# Nanobody variants against a RelE/ParE family toxin

The starting design was a 120-residue nanobody that sat against a largely helical face of its target, a type II toxin-antitoxin system RelE/ParE family toxin.

Target sequence: MPRHKDVVFVGSALRDLRAFPEDARRAAGFQLDLLQQGEQPYDCRSVKTIGPGVFEIRIHEDSGAFRVFYVVRRPAVIYVLHAVRKTTRKTEARDIELARARYQEAGSRHD

Starting nanobody: QLQLQESGPGLVKPSETLSLTCTVSGGSVNDPGGYWGWIRQPPGKGLEWIGHIYFSGKTYYNPSLENRVTISVDTSKNQFSLKLSSVTAADTAVYYCARREFLSPTTTHRGQGTLVTVSS

Predicted structure:
Amino acid sequence: MPRHKDVVFVGSALRDLRAFPEDARRAAGFQLDLLQQGEQPYDCRSVKTIGPGVFEIRIHEDSGAFRVFYVVRRPAVIYVLHAVRKTTRKTEARDIELARARYQEAGSRHD
Amino acid sequence: QLQLQESGPGLVKPSETLSLTCTVSGGSVNDPGGYWGWIRQPPGKGLEWIGHIYFSGKTYYNPSLENRVTISVDTSKNQFSLKLSSVTAADTAVYYCARREFLSPTTTHRGQGTLVTVSS
């Protein structure tokens, strides 16, 4: 299927996405496919604390609340940095740190 | 298990509209976990993506065909369809309907294909 952008999953991000409950996994997959087509996800927010151009997709389903952190790099690659179920504020801080490390890893490989 | 079956006329006259239907069984056409699409293979050529449709109704079409293509869903019959207007001999091909699951390591589920010949 033709797509405008490729997706690269950093570290365990793909495994973590596949482990979401079915409703959240399907929603995440759809939002990432929209990104590959050059569209905006339905509900996303900038997360500058991780790095310039980093966004989080916000997913709310009957199973819970989830976040998918990503950055788009030139010429057209989507790096999925981290995928997590939201539970507490402390978990959020650790998730930011993990996403930041992966952001820097993705940046250093592609300049 | 998910099964896809194409149906429609095998012969279409030039300038008319090619119309195909894909019947879905073992799953729902409204399943939000992927998208439904059409691909074709002209004689002696590779596979060509025509377009696809999401559960939301959003569509994406091959730019070379986009002015002539409509993909739609009929939830009451668990089907989705292709209409390609103003056909020429260049549109002669084997047409396949297909399913792409999001985040799946597996590839597209695909029907057996149906030959459509454009000829006067």

Numbering is sequential along each chain and follows no antibody scheme. The nanobody's Y54 and F55 in CDR2 and F102 in CDR3 gathered around target F30. On either side, its D31 and K58 formed salt bridges with target R26 and E39, respectively. All structures and binding outcomes here were computed, not measured.

Each candidate carried one nanobody edit and was compared with the reference, the best design up to that point.

## P32R

P32 in CDR1 only grazed target R26. For P32R, the predicted binding verdict was strongly favorable, and the candidate became the reference. R32 packed against R26, while the nanobody's P105 lost contact with target R18. The longer side chain or release from proline's backbone constraint may have helped, but the contacts do not fully explain such a large gain from pairing like charges.

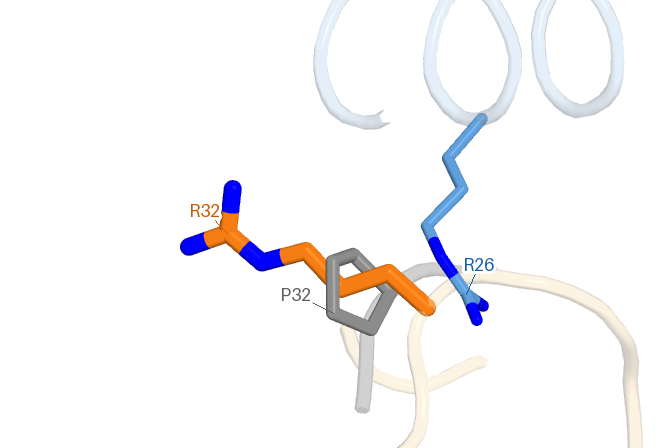
P32R beside target R26, with the old side chain in gray, the new one in orange and the target in blue. Dashes in these pictures mark polar contacts in a single prediction; a bond that most other predictions lack is treated as absent in the text.

## K58Y

In the new reference, K58 in CDR2 rested on target L34. Following K58Y, the modelled complex was less stable. Tyrosine kept that contact and both packed against and hydrogen-bonded to target E39, which apparently did not make up for removing a positive charge near this acidic residue.

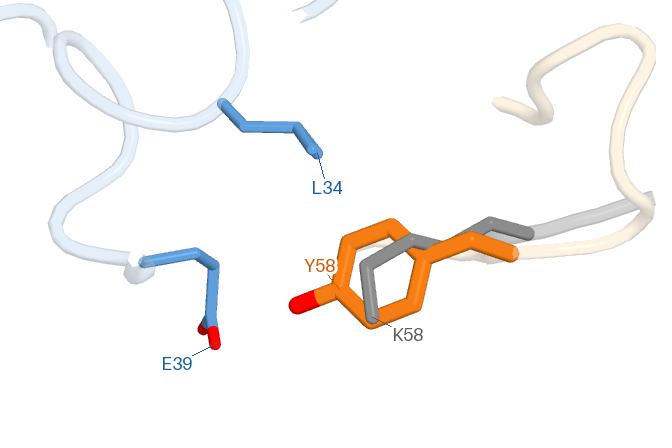
K58Y with target L34 and E39.

## Y60N

Y60 in CDR2 lay against target Q37 and E39 and hydrogen-bonded to the latter. The bottom line on Y60N was improved predicted binding, and the edit was carried forward. Asparagine only brushed those residues, so the contacts do not explain the gain. A small, neutral side chain may simply be easier to accommodate here.

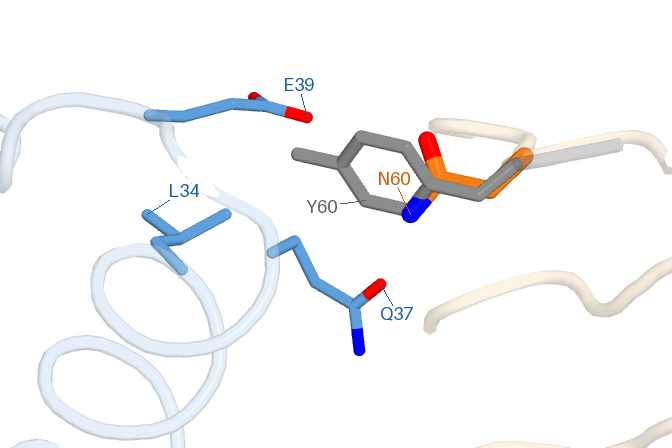
Y60N with target L34, Q37 and E39.

## Y35H

Y35 in CDR1 packed against target D33. With Y35H, the modelled complex seemed more loosely bound. Histidine scarcely reached D33, suggesting that its smaller ring left part of the helix surface uncovered.

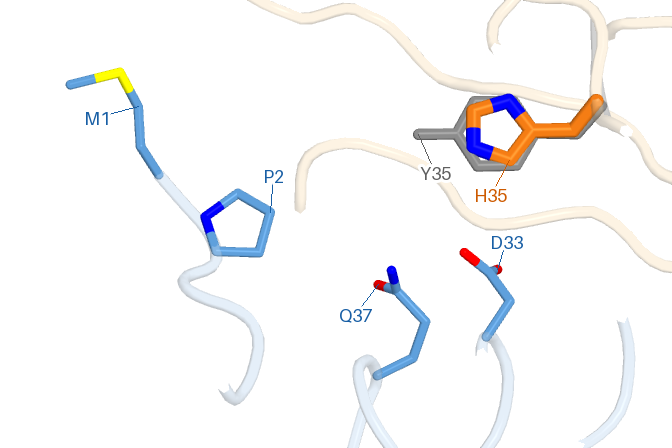
Y35H with target M1, P2, D33 and Q37.

## Y54I

Y54 in CDR2 leaned on target F30 and D33 and hydrogen-bonded to D33. The Y54I variant was predicted to lose affinity. Isoleucine kept only the F30 contact. Elsewhere, the nanobody's Y35 gained a hydrogen bond to target D33, E101 formed a salt bridge with target R26, and K58 shifted its packing from target L34 to Q37. These changes apparently could not replace a side chain that served both an aromatic and an acidic neighbor.

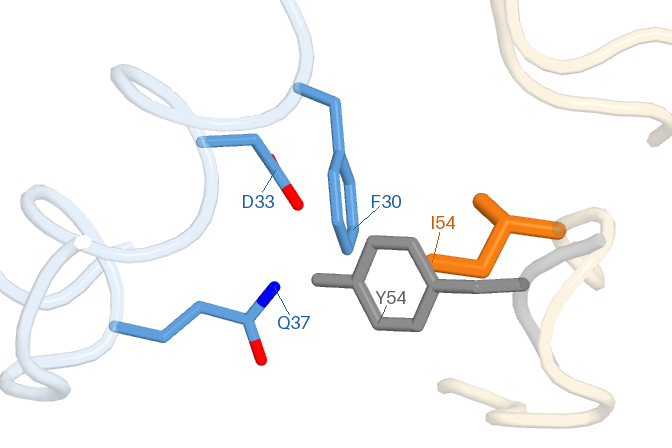
Y54I with target F30, D33 and Q37.

## R100N

R100 in CDR3 made only glancing contact with target Q36. For R100N, the computed verdict on binding was unfavorable. Asparagine had no persistent contact with the target. So little was lost directly that the cause is unclear, though arginine may help shape the loop.

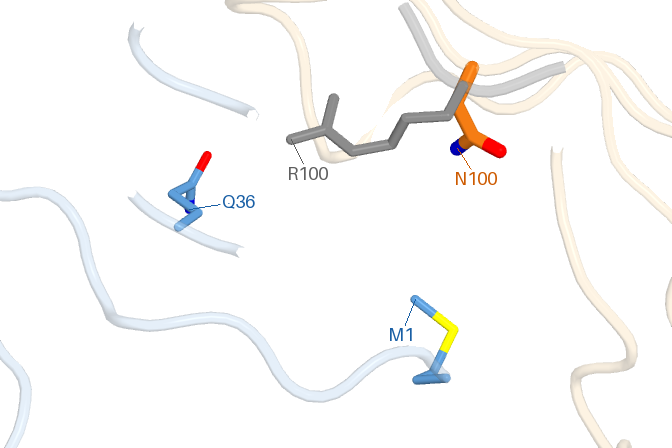
R100N with target M1 and Q36.

## F102H

F102 in CDR3 covered target G29, F30 and D33. Following F102H, the complex was predicted to be far less stable. No reliable binding pose emerged, so new contacts could not be assigned. Glycine leaves a flat spot on the target helix, which probably suits a nonpolar phenyl ring better than a smaller, polar imidazole.

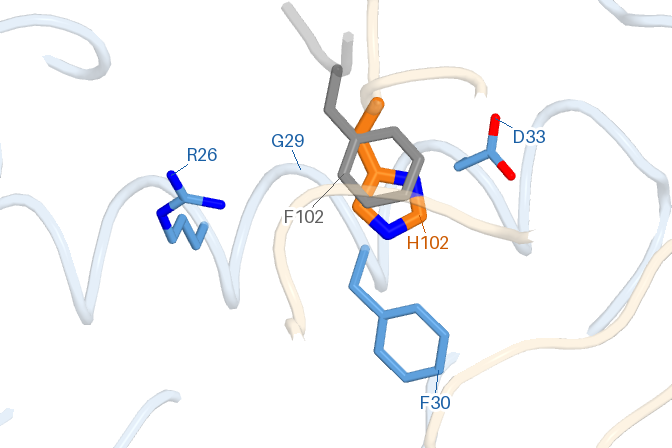
F102H with target R26, G29, F30 and D33.

## Y35I

The reference still had Y35 resting on target D33. Y35I came down to much poorer predicted binding, and the nanobody could not be placed with confidence. Together with the histidine result, this suggests that the position needs the reach of a large ring, which short, branched isoleucine lacks.

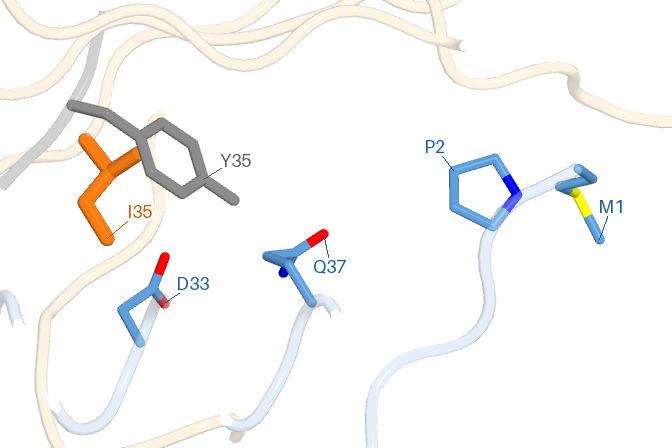
Y35I with target M1, P2, D33 and Q37.

## F102L

F102L put leucine in place of the ring lying across target G29, F30 and D33. With this edit, the modelled complex seemed far more loosely bound, and its arrangement was uncertain. Since leucine is also nonpolar, hydrophobicity alone appears insufficient, and phenylalanine's broad, flat face probably matters too.

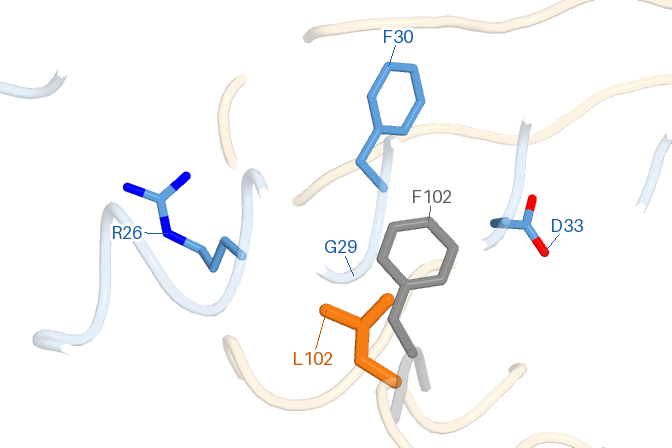
F102L with target R26, G29, F30 and D33.

## S56L

S56 in CDR2 lightly touched target F30 and Y42. The S56L variant was expected to lose affinity. Leucine settled against neither ring, perhaps because its branched, nonpolar side chain fitted this edge of the interface poorly.

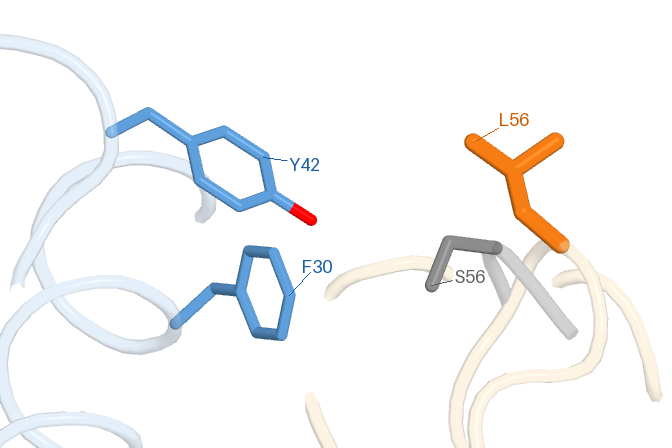
S56L with target F30 and Y42.

## S56N

The same serine, just within reach of target F30 and Y42, was changed to asparagine. The predicted verdict on binding was favorable, and S56N joined P32R and Y60N in the reference. N56 hydrogen-bonded to target Y42. Its amide probably combined reach that serine lacked with polarity that leucine lacked.

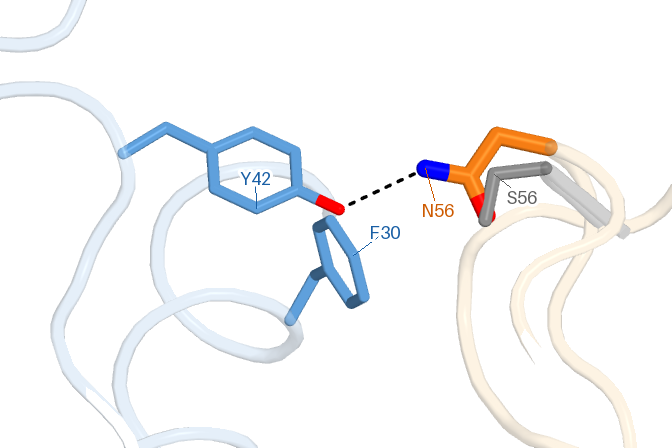
S56N with target F30 and Y42.

## N60D

In the updated reference, N60 hydrogen-bonded to target E39. Following N60D, the computed complex was less stable. Aspartate is nearly the same size as asparagine, but it replaced a hydrogen-bond donor with a negative charge beside E39, making repulsion a likely cause.

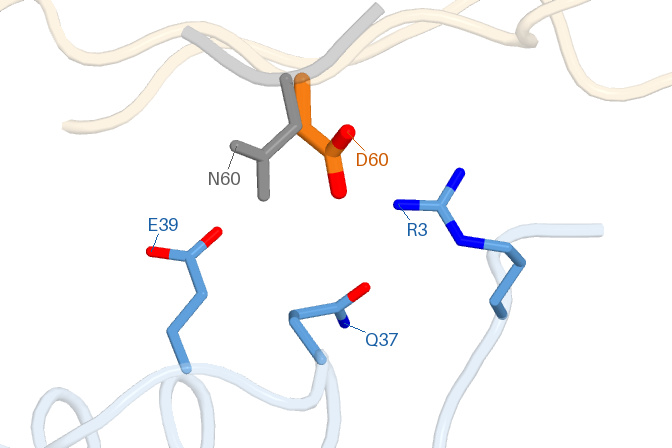
N60D with target R3, Q37 and E39.

## K58R

K58 now lay along target L34 and formed a salt bridge with target E39. The bottom line on K58R was poorer predicted binding. Arginine kept both interactions and added packing against E39, so the contacts leave the loss unexplained. Positive charge alone did not seem sufficient.

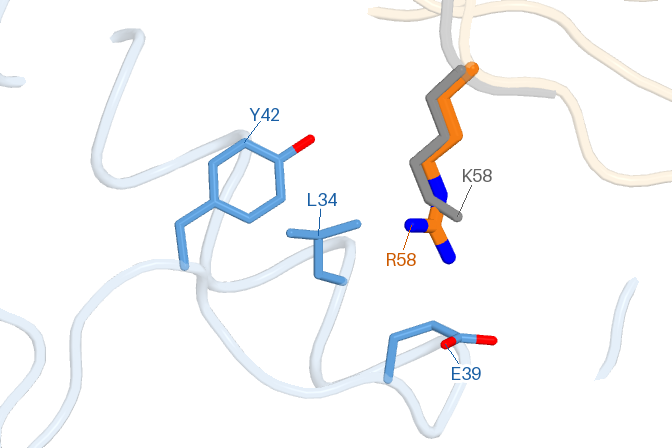
K58R with target L34, E39 and Y42.

## K58M

K58M put an uncharged chain in place of the lysine spanning target L34 and E39. With this edit, the predicted complex seemed less tightly bound. Methionine kept the L34 packing but lost the salt bridge. That loss probably outweighed new packing of the nanobody's Y54 on target D33 and a hydrogen bond from its N60 to target Q37.

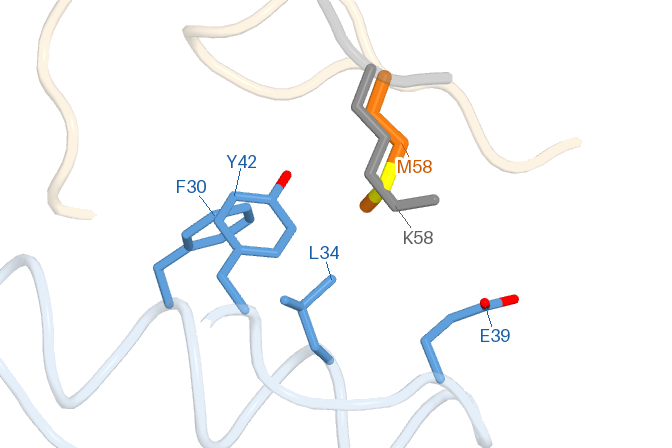
K58M with target F30, L34, E39 and Y42.

## G33Y

The nanobody's G33, in CDR1, had only marginal contact with target R26. The G33Y variant was predicted to lose a great deal of affinity. Tyrosine hydrogen-bonded to target E22 and R25 and packed against R25 and R26. However, the nanobody's D31 lost its salt bridge to R26, and its R32 came close to that same positive charge. The added bulk probably disturbed a charge arrangement worth more than the new contacts.

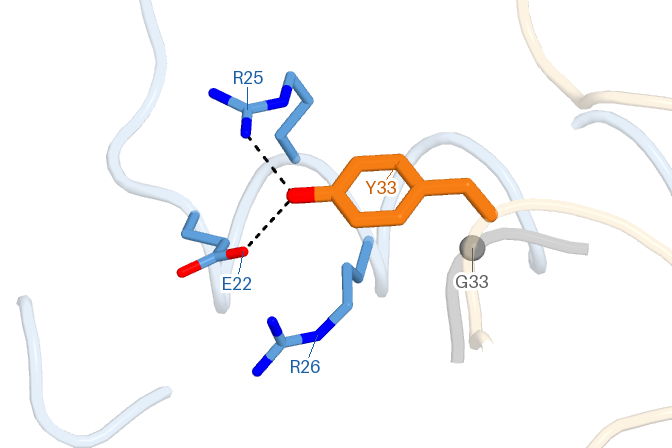
G33Y with target E22, R25 and R26.

## K58W

K58, still touching target L34 and paired with target E39, was changed to tryptophan. The computed binding verdict was strongly unfavorable. W58 retained the L34 contact without the salt bridge, while the nanobody's R32 paired with target E61 and its N60 hydrogen-bonded to target Q37. Methionine had also removed the charge at a smaller cost, so the bulky ring probably added a penalty of its own.

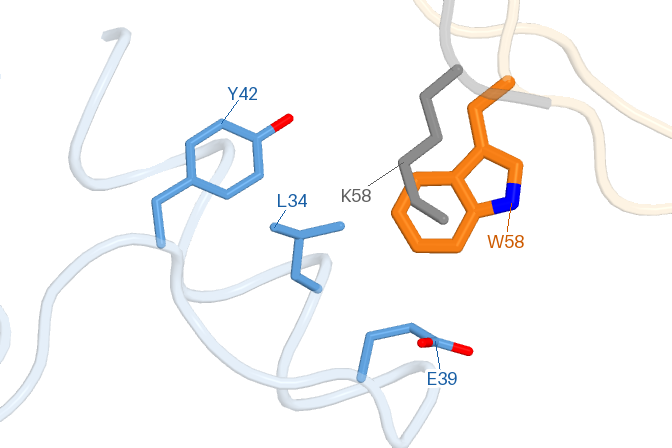
K58W with target L34, E39 and Y42.

## P32R, Y60N and S56N together

The best design carried P32R, Y60N and S56N. It was predicted to bind far better than the starting nanobody, and its interface was modelled with confidence.

Final nanobody: QLQLQESGPGLVKPSETLSLTCTVSGGSVNDRGGYWGWIRQPPGKGLEWIGHIYFNGKTNYNPSLENRVTISVDTSKNQFSLKLSSVTAADTAVYYCARREFLSPTTTHRGQGTLVTVSS

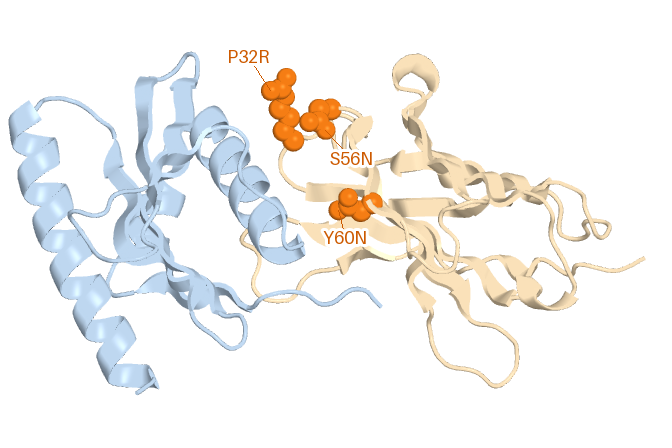
The whole final complex, with the target in pale blue, the nanobody in pale orange and its R32, N56 and N60 side chains as orange spheres.

The predictions favored aromatic side chains over the target helix bearing G29, F30 and D33: phenylalanine at nanobody position 102 and tyrosines at 35 and 54. The nanobody's F55, L103 and framework W49 also packed against the target but were never varied. Around that core, the preferred binder residues were arginine at 32 and 100, asparagine at 56 for target Y42, and lysine at 58 with asparagine at 60 for target E39.

The predictions argued against shrinking those core rings, placing leucine at 56 or an acid at 60, and replacing K58, even with arginine. They also favored keeping glycine over a bulky ring at nanobody position 33, probably to preserve the salt bridge from D31 to target R26.